User: The target is nuclear transport factor 2B from flowering plants.

Target sequence: MSQMDPDAVSKAFVEHYYSTFDTNRVGLAGLYQEASMLTFEGQKIQGVQSIVAKLTSLPFQQCKHHISTVDCQPSGPASGMLVFVSGNLQLAGEEHALKFSQMFHLMPTPQGSFYVFNDIFRLNYA

Starting antibody Fv, numbered sequentially along each chain: VH: QVQLVQSGAEVKKPGASVKVSCKAFGYTNTYTAVHWVRQAPGQGLEWVGWINPANGKTNYAQKFQGRVTMTRDTSISTAYMELSRLRSDDTAVYYCARSKLFQASFEIWGQGTMVTVSS VL: DIQMTQSPSSVSASVGDRVTIACRASESIGLDLNWYQQRPGKAPQLLIYAAIVLQSGVPSRFSGSGSGTDFTLTINSLQPEDFATYYCQQTKDTELTFGGGTKLEIK

Predicted complex (target, then binder):
């Protein structure tokens, strides 16, 4: 029997995540659970309600993510996937895009879907 | 543009088995679970279980454990649900549905298959 | 098993009304709740997922609110096509359970 293809799941995730972030950020609520953690520029935030509140409060009201690279590998025996993303974030009214990196740790759910267990976002100033 | 098409209505006697199929069209490289939900006439929705078509893993509602078997044939993009030792209270419309990849919400449903169990 | 209790079991309303439908979970489910609409003779259709997120293509007159154990589906300015049965569904537990349904009828 074939195993889950991490590259396919990761590509679908990246497309969904950034499209949702850029167009309907409240929609990211479906990706997180109470066990999820976001570290955003060093600030650690636990749980789906707090994570969505953080993301919707960001001064990125009109923005566009442009993805440069996506790397994926299994995160061990629990069927998780590590997804590492780099790219540029264009904010409306700003001349220069911001470089960023983001790591997601995706985990399967008992309901046959996936969720974001860990999420680390960093703007790349250098 | 994804569509789920189920097999036709079935009439069965108590004690028999029924196997319902759910064929996906317009789907490429999906790894989401196929869920089965039934609805007795005039009643609410009842979750039966899921199968992951990529690896064949299943999870069944406790009520159906031991009587339901879910399988798939990836070569024809089809999932199956077989319910054995049928009784009259198994009379229902049986739906297949696909969840979103990143949450268990059923965004695409088959048209339903009526299974009638009567003597 | 997490039990989902919907209320009311039926409601009569007129076109243009604001309608609210309640759903209560027997234990906290966070935001792990969906709402479905089922028109007579049809398969259910997803309206709201993650308790608060509107499914693509669903009119903005539908909204979901709540978290934990108490959830509400709201329909603002009821339309003729909204007369249907509505189901909530929890997605926190391994066993996915639905509420008993709320039938919305024309007054």
């Amino acid at each position: 029997m074939s195993q889950m293809d991490p590259d396919a799941v990761s590509k679908a995730f990246v497309e969904h995540y950034y499209s949702t972030f850029d167009t309907n950020r409240v929609g990211l609520a479906g990706l997180y659970q109470e066990a999820s953690m976001l570290t955003f520029e060093g600030q650690k935030i636990q749980g789906v309600q707090s994570i969505v509140a953080k993301l919707t409060s960001l001064p990125f009201q009109q923005c566009k993510h442009h993805i440069s690279t996506v790397d994926c590998q299994p995160s061990g025996p629990a069927s998780g996937m590590l997804v590492f993303v780099s790219g540029n974030l264009q904010l409306a009214g700003e001349e220069h895009a911001l470089k960023f990196s983001q790591m997601f740790h995706l985990m399967p759910t008992p309901q046959g879907s996936f969720y974001v267990f860990n999420d680390i976002f960093r703007l790349n100033y250098a | 543009q994804v569509q789920l098409v189920q097999s036709g209505a079935e009439v069965k006697k108590p004690g028999a088995s029924v196997k319902v199929s759910c064929k996906a069209f317009g789907y490429t490289n999906t790894y989401t679970a196929v869920h089965w939900v039934r609805q007795a006439p005039g009643q609410g929705l009842e979750w039966v279980g899921w199968i992951n078509p990529a690896n064949g893993k299943t999870n069944y509602a406790q009520k159906f454990q031991g009587r339901v078997t879910m399988t798939r044939d990836t070569s024809i993009s089809t999932a199956y649900m077989e319910l054995s030792r049928l009784r009259s209270d198994d009379t229902a419309v049986y739906y297949c549905a696909r969840s979103k990849l990143f949450q268990a919400s059923f965004e695409i449903w088959g048209q339903g298959t009526m299974v009638t169990v009567s003597s | 098993d997490i039990q989902m209790t919907q209320s009311p079991s039926s409601v009569s309303a007129s076109v243009g009304d604001r309608v609210t439908i309640a759903c209560r979970a027997s234990e906290s489910i966070g935001l792990d709740l969906n709402w479905y609409q089922q028109r007579p003779g049809k398969a259910p259709q997803l309206l709201i997922y993650a308790a608060i997120v509107l499914q693509s293509g669903v009119p903005s007159r539908f909204s979901g609110s709540g978290s934990g154990t108490d959830f509400t589906l709201t329909i603002n300015s009821l339309q003729p096509e909204d007369f249907a049965t509505y189901y909530c569904q929890q997605t926190k537990d391994t066993e996915l359970t639905f509420g008993g349904g709320t039938k919305l009828e024309i007054k």

Advisor: All structures and binding effects discussed here are computed, not measured.

User: Which way does affinity shift with glutamine in place of VH Ala33, asparagine in place of VL Ala50 and tyrosine in place of VL Val53?

Advisor: Sharply downward, by prediction, so the parent stays. In the parent, these residues lie against target Gly112, Gly30 (lightly) and Gly27, respectively. Larger side chains may not fit so near the target's backbone, but this design cannot be placed reliably, leaving the cause uncertain.

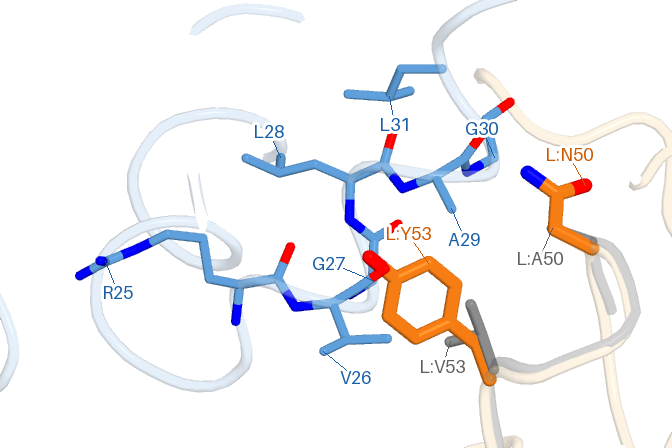
VL Tyr53 and Asn50 overlaid on the parent's pose near target Gly27 and Gly30, with old side chains gray, new ones orange and target residues blue. In every panel, a dashed line is a polar contact in that particular model; the text follows the consensus of the predictions, so the two can differ.

User: Would you expect isoleucine in place of VH Phe102, glycine in place of VH Ala104 and isoleucine in place of VL Leu31 to loosen the hold?

Advisor: Yes, the modelled hold loosens. VH Ile102 keeps target Phe13, Leu31 and Phe114 but misses Val9 and Ala12, which the ring reaches. VH Gly104 gives up packing on target Gln111, while VL Ile31 settles against target Ala29. Lost nonpolar contact is a plausible cause.

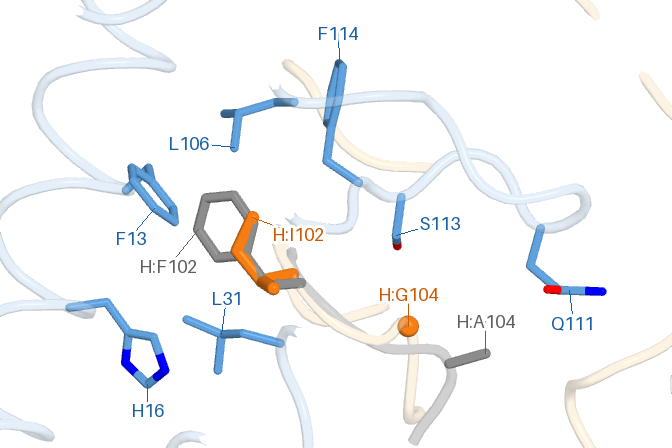
VH Ile102 and Gly104 with target Phe13, Gln111 and Phe114.

User: Do phenylalanine in place of VH Thr32, tyrosine in place of VH Phe102 and serine in place of VL Leu31 improve binding?

Advisor: No, a large predicted regression, with no dependable bound structure. VH Thr32 and VL Leu31 only graze the target in the parent, whereas VH Phe102 occupies a hydrophobic pocket. Burying a hydroxyl there could be costly, though any of the three changes may be responsible.

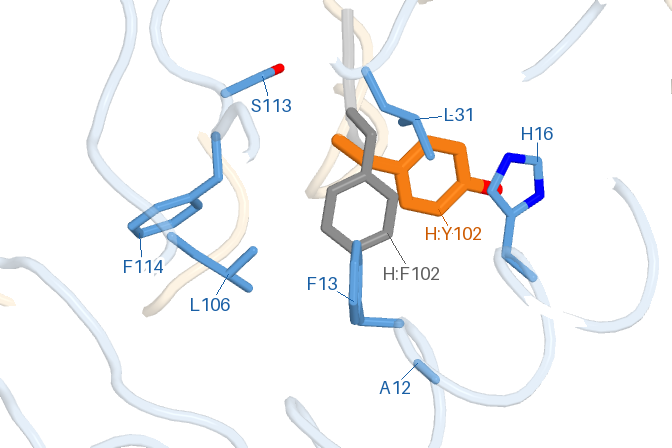
VH Tyr102 with target Phe13, Leu31 and Phe114.

User: Is the effect of methionine in place of VH Tyr31 positive, negative or null?

Advisor: Positive for predicted affinity, and this design becomes the parent. In CDR-H1, methionine retains tyrosine's packing against target Met4, Ala8 and Val9 but leaves Asp5, while VH Phe102 gains target His16. A flexible, nonpolar chain probably suits this patch better.

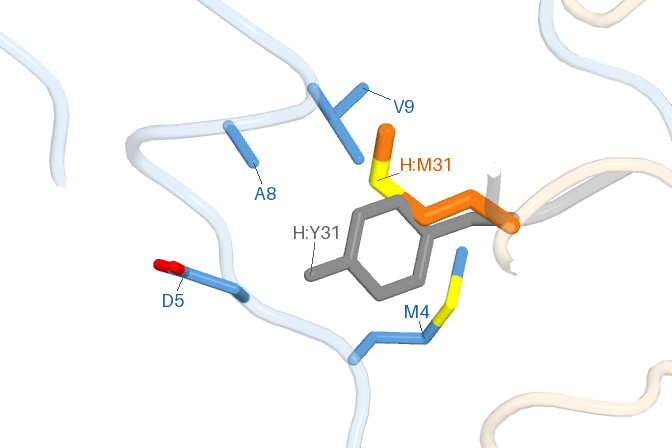
VH Met31 with target Met4, Asp5, Ala8 and Val9.

User: Judge tryptophan in place of VH Met31: does binding drop?

Advisor: Yes, predicted binding drops, so methionine stays. Tryptophan loses target Met4, Ala8 and Val9 and finds no lasting substitute. Its rigid double ring is probably too bulky here.

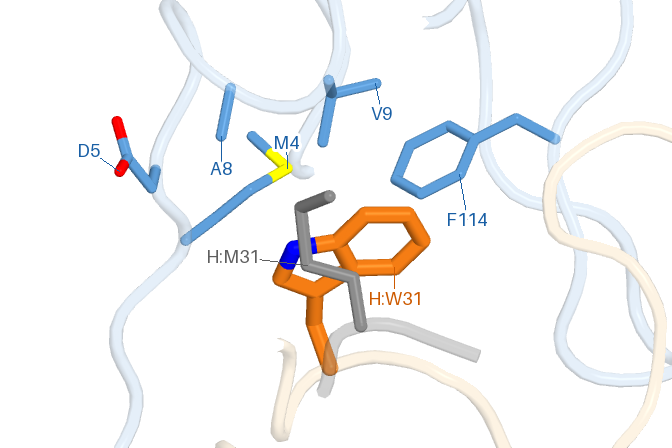
VH Trp31 with target Met4, Ala8 and Val9.

User: Which way does affinity move with valine in place of VL Thr91 and methionine in place of VL Thr94?

Advisor: Neither way; predicted affinity is about level, and the parent stays. In CDR-L3, Val91 keeps the hydrogen bond to target Gln111, presumably because it comes from the backbone. Met94 rests on target Pro110, as threonine does.

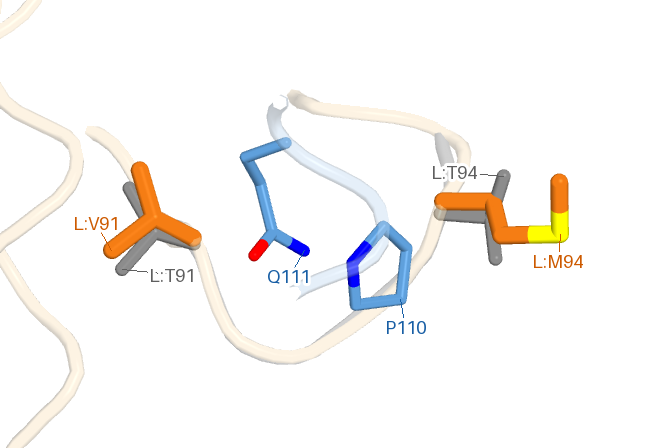
VL Val91 and Met94 with target Pro110 and Gln111.

User: Would phenylalanine in place of VL Tyr49 loosen the hold?

Advisor: No, the computed hold is essentially unchanged, and tyrosine stays. This framework residue only brushes target Gly27, so losing its hydroxyl and that contact seems to cost little.

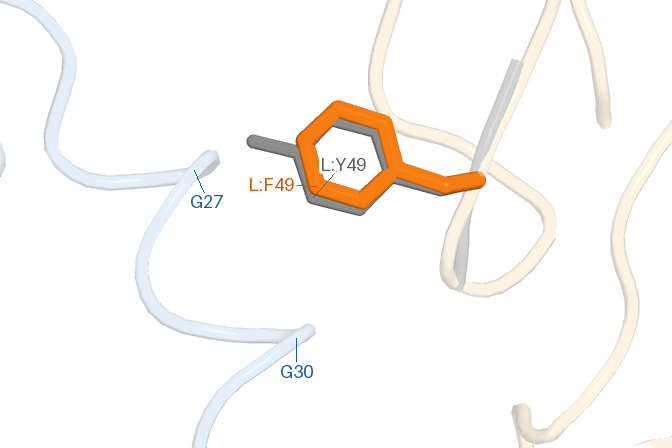
VL Phe49 with target Gly27 and Gly30.

User: Is binding improved by methionine in place of VH Asn59, histidine in place of VH Gln103 and methionine in place of VL Ala50?

Advisor: No, a regression is predicted. VH Met59, like asparagine, skims target Pro110. VH His103 trades packing on target Gly30 for a backbone hydrogen bond to Ser113, while VL Met50 extends from target Ala29 onto Gly30. Elsewhere, VH Phe102 loses target Ala12, and VL Leu31 loses target Val48 and Gln49. Added bulk may push these neighbours away.

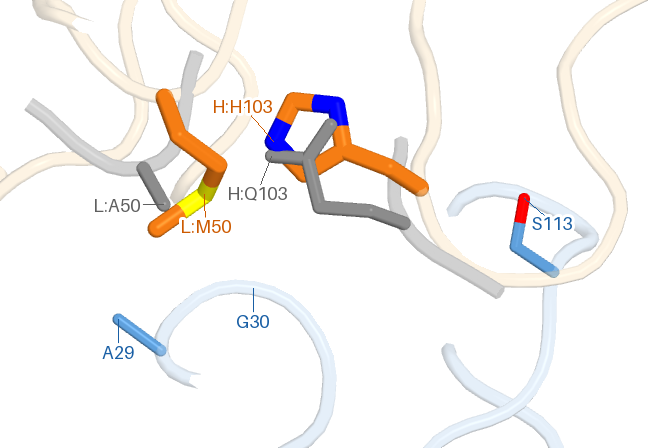
VH His103 and VL Met50 with target Ala29, Gly30 and Ser113.

User: Take alanine in place of VH Gln103 and valine in place of VH Ala104: positive, negative or null?

Advisor: Positive, by prediction, and both carry forward. In CDR-H3, Ala103 exchanges packing on target Gly30 for a backbone hydrogen bond to Ser113. Val104 keeps target Gln111 and adds Thr109, and VL Ile52 gains target Ala29. A small residue followed by a larger nonpolar one may seat the loop better, though neither is tested alone.

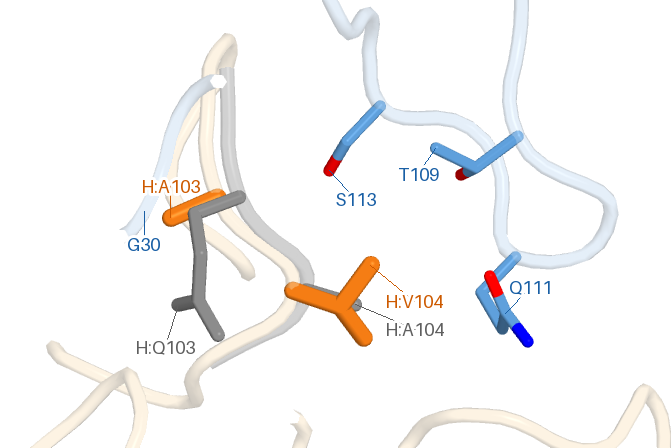
VH Ala103 and Val104 with target Gly30, Thr109, Gln111 and Ser113.

User: Judge serine in place of VH Asn52, asparagine in place of VL Asp32 and alanine in place of VL Asp93: does binding drop?

Advisor: No, predicted binding climbs, making this the parent. VL Asn32 hydrogen-bonds to target Gln33, whereas aspartate has no stable partner. VH Ser52 still grazes target Met4, and VL Ala93 preserves the backbone bond to target Gln111. The new bond may help, as may shedding negative charge, but the contributions cannot be separated.

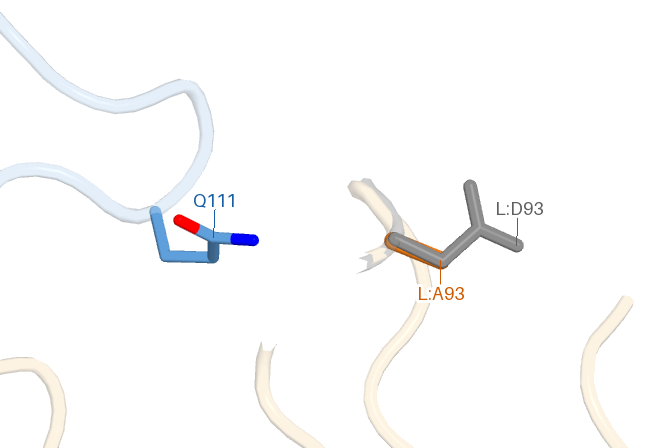
VL Ala93 with target Gln111.

User: Predict the affinity shift with glycine in place of VH Lys100 and valine in place of VH Leu101.

Advisor: Downward; affinity is expected to fall. Their backbone bonds to target Ser113 and Phe114 survive, but the shorter valine lacks leucine's packing on Phe114. VH Met31, Ala33 and His35 also lose contacts with target Ala8, Gly112 and Gln111, respectively. Reduced packing and a floppier loop could both contribute.

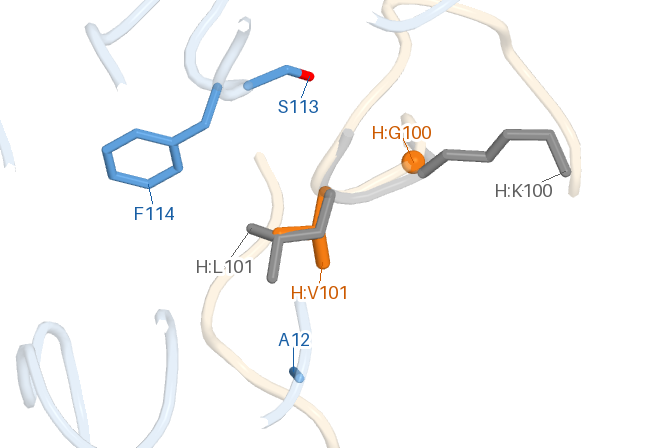
VH Gly100 and Val101 with target Ala12, Ser113 and Phe114.

User: Would glycine in place of VH Lys100 loosen the hold alongside leucine in place of VH Ser105?

Advisor: No, the modelled hold is about the same, and the parent stays. Gly100 keeps its backbone bond to target Ser113, and neither residue at VH 105 steadily engages the target. VL Tyr49 gains target Gly30, while VH Ala33, His35 and Ala103 lose contacts along target Gln111 to Ser113, so the contacts don't readily explain the tie. It casts suspicion on Val101 in the previous design, unless Leu105 compensates here.

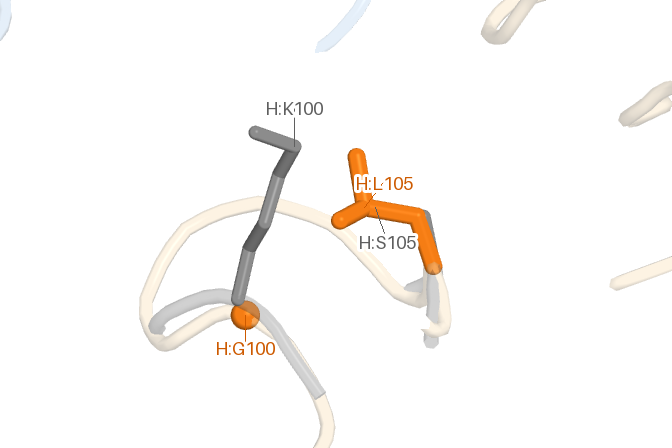
VH Gly100 and Leu105, with no target residue near enough to draw.

User: Does serine in place of VH Asn55 improve binding?

Advisor: No; predicted binding is neither better nor worse, so asparagine stays. It lightly touches target Ser2, and serine merely adds a glancing contact with Gln3, suggesting a peripheral position in CDR-H2.

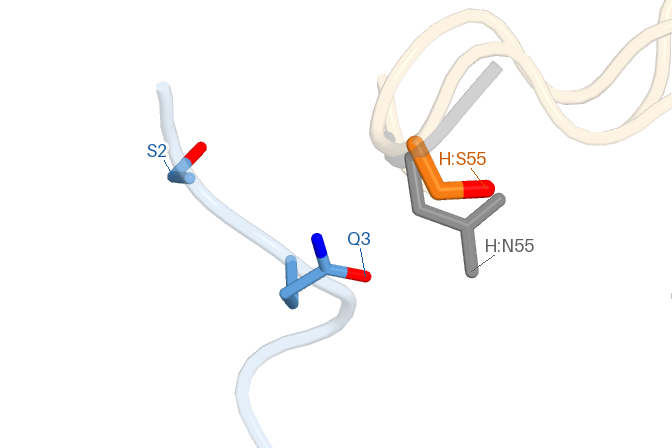
VH Ser55 with target Ser2 and Gln3.

User: Is the effect of valine in place of VH Ala103 positive, negative or null?

Advisor: Negative for computed affinity. In the current parent, alanine both packs against target Gly30 and bonds through its backbone to Ser113; valine keeps only the packing. VH Ser99 and Lys100 also lose their bonds to Ser113. New bonds from VH Leu101 to Ser113, and from VL Ser28 and Gly30 to target Glu34, apparently don't compensate. The branched side chain probably displaces the loop.

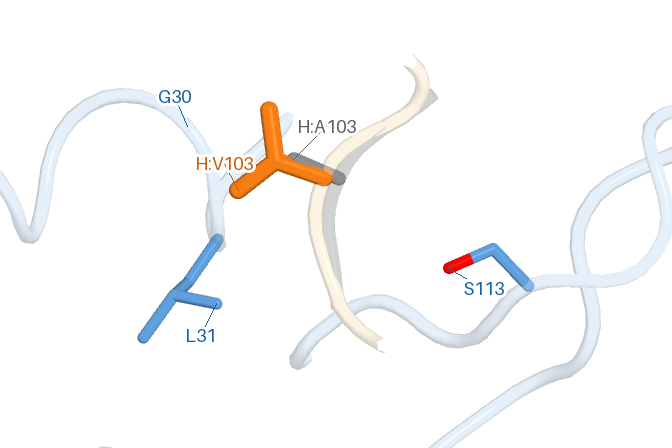
VH Val103 with target Gly30, Leu31 and Ser113.

User: Which design is best overall?

Advisor: The current parent, with VH Met31, Ser52, Ala103 and Val104 plus VL Asn32 and Ala93, is predicted to bind far better than the start, with a confidently modelled interface.

Its sequence: VH: QVQLVQSGAEVKKPGASVKVSCKAFGYTNTMTAVHWVRQAPGQGLEWVGWISPANGKTNYAQKFQGRVTMTRDTSISTAYMELSRLRSDDTAVYYCARSKLFAVSFEIWGQGTMVTVSS VL: DIQMTQSPSSVSASVGDRVTIACRASESIGLNLNWYQQRPGKAPQLLIYAAIVLQSGVPSRFSGSGSGTDFTLTINSLQPEDFATYYCQQTKATELTFGGGTKLEIK

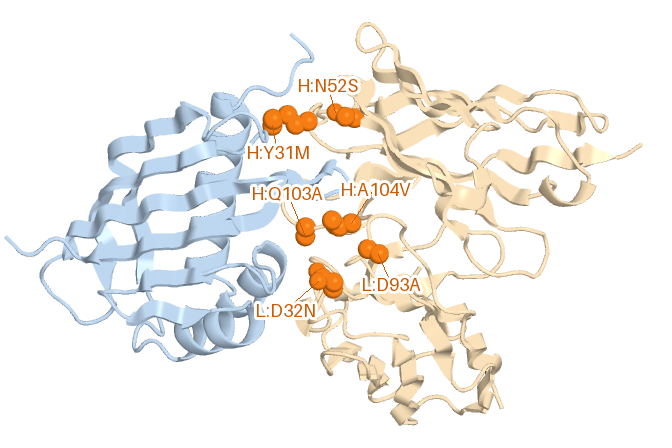
The final complex, with the target pale blue, the binder pale orange and changed side chains as orange spheres.

User: What does this target want from a binder?

Advisor: The predictions favor a nonpolar CDR-H3 tip: Leu101 against target Phe114, Phe102 in the pocket around target Phe13, a small Ala103, and Val104 against target Thr109 and Gln111. They also favor flexible methionine at VH 31 and possibly a neutral amide at VL 32, facing target Gln33. VH His35 and Trp50, with the CDR-H3 and CDR-L3 backbones, hydrogen-bond to the target from Pro110 to Phe114.

They disfavor tryptophan at VH 31 and valine at VH 103. With less certainty, since those changes come in groups, they also disfavor replacing VH Phe102, shortening VH Leu101, or enlarging VH Ala33, VL Ala50 or VL Val53.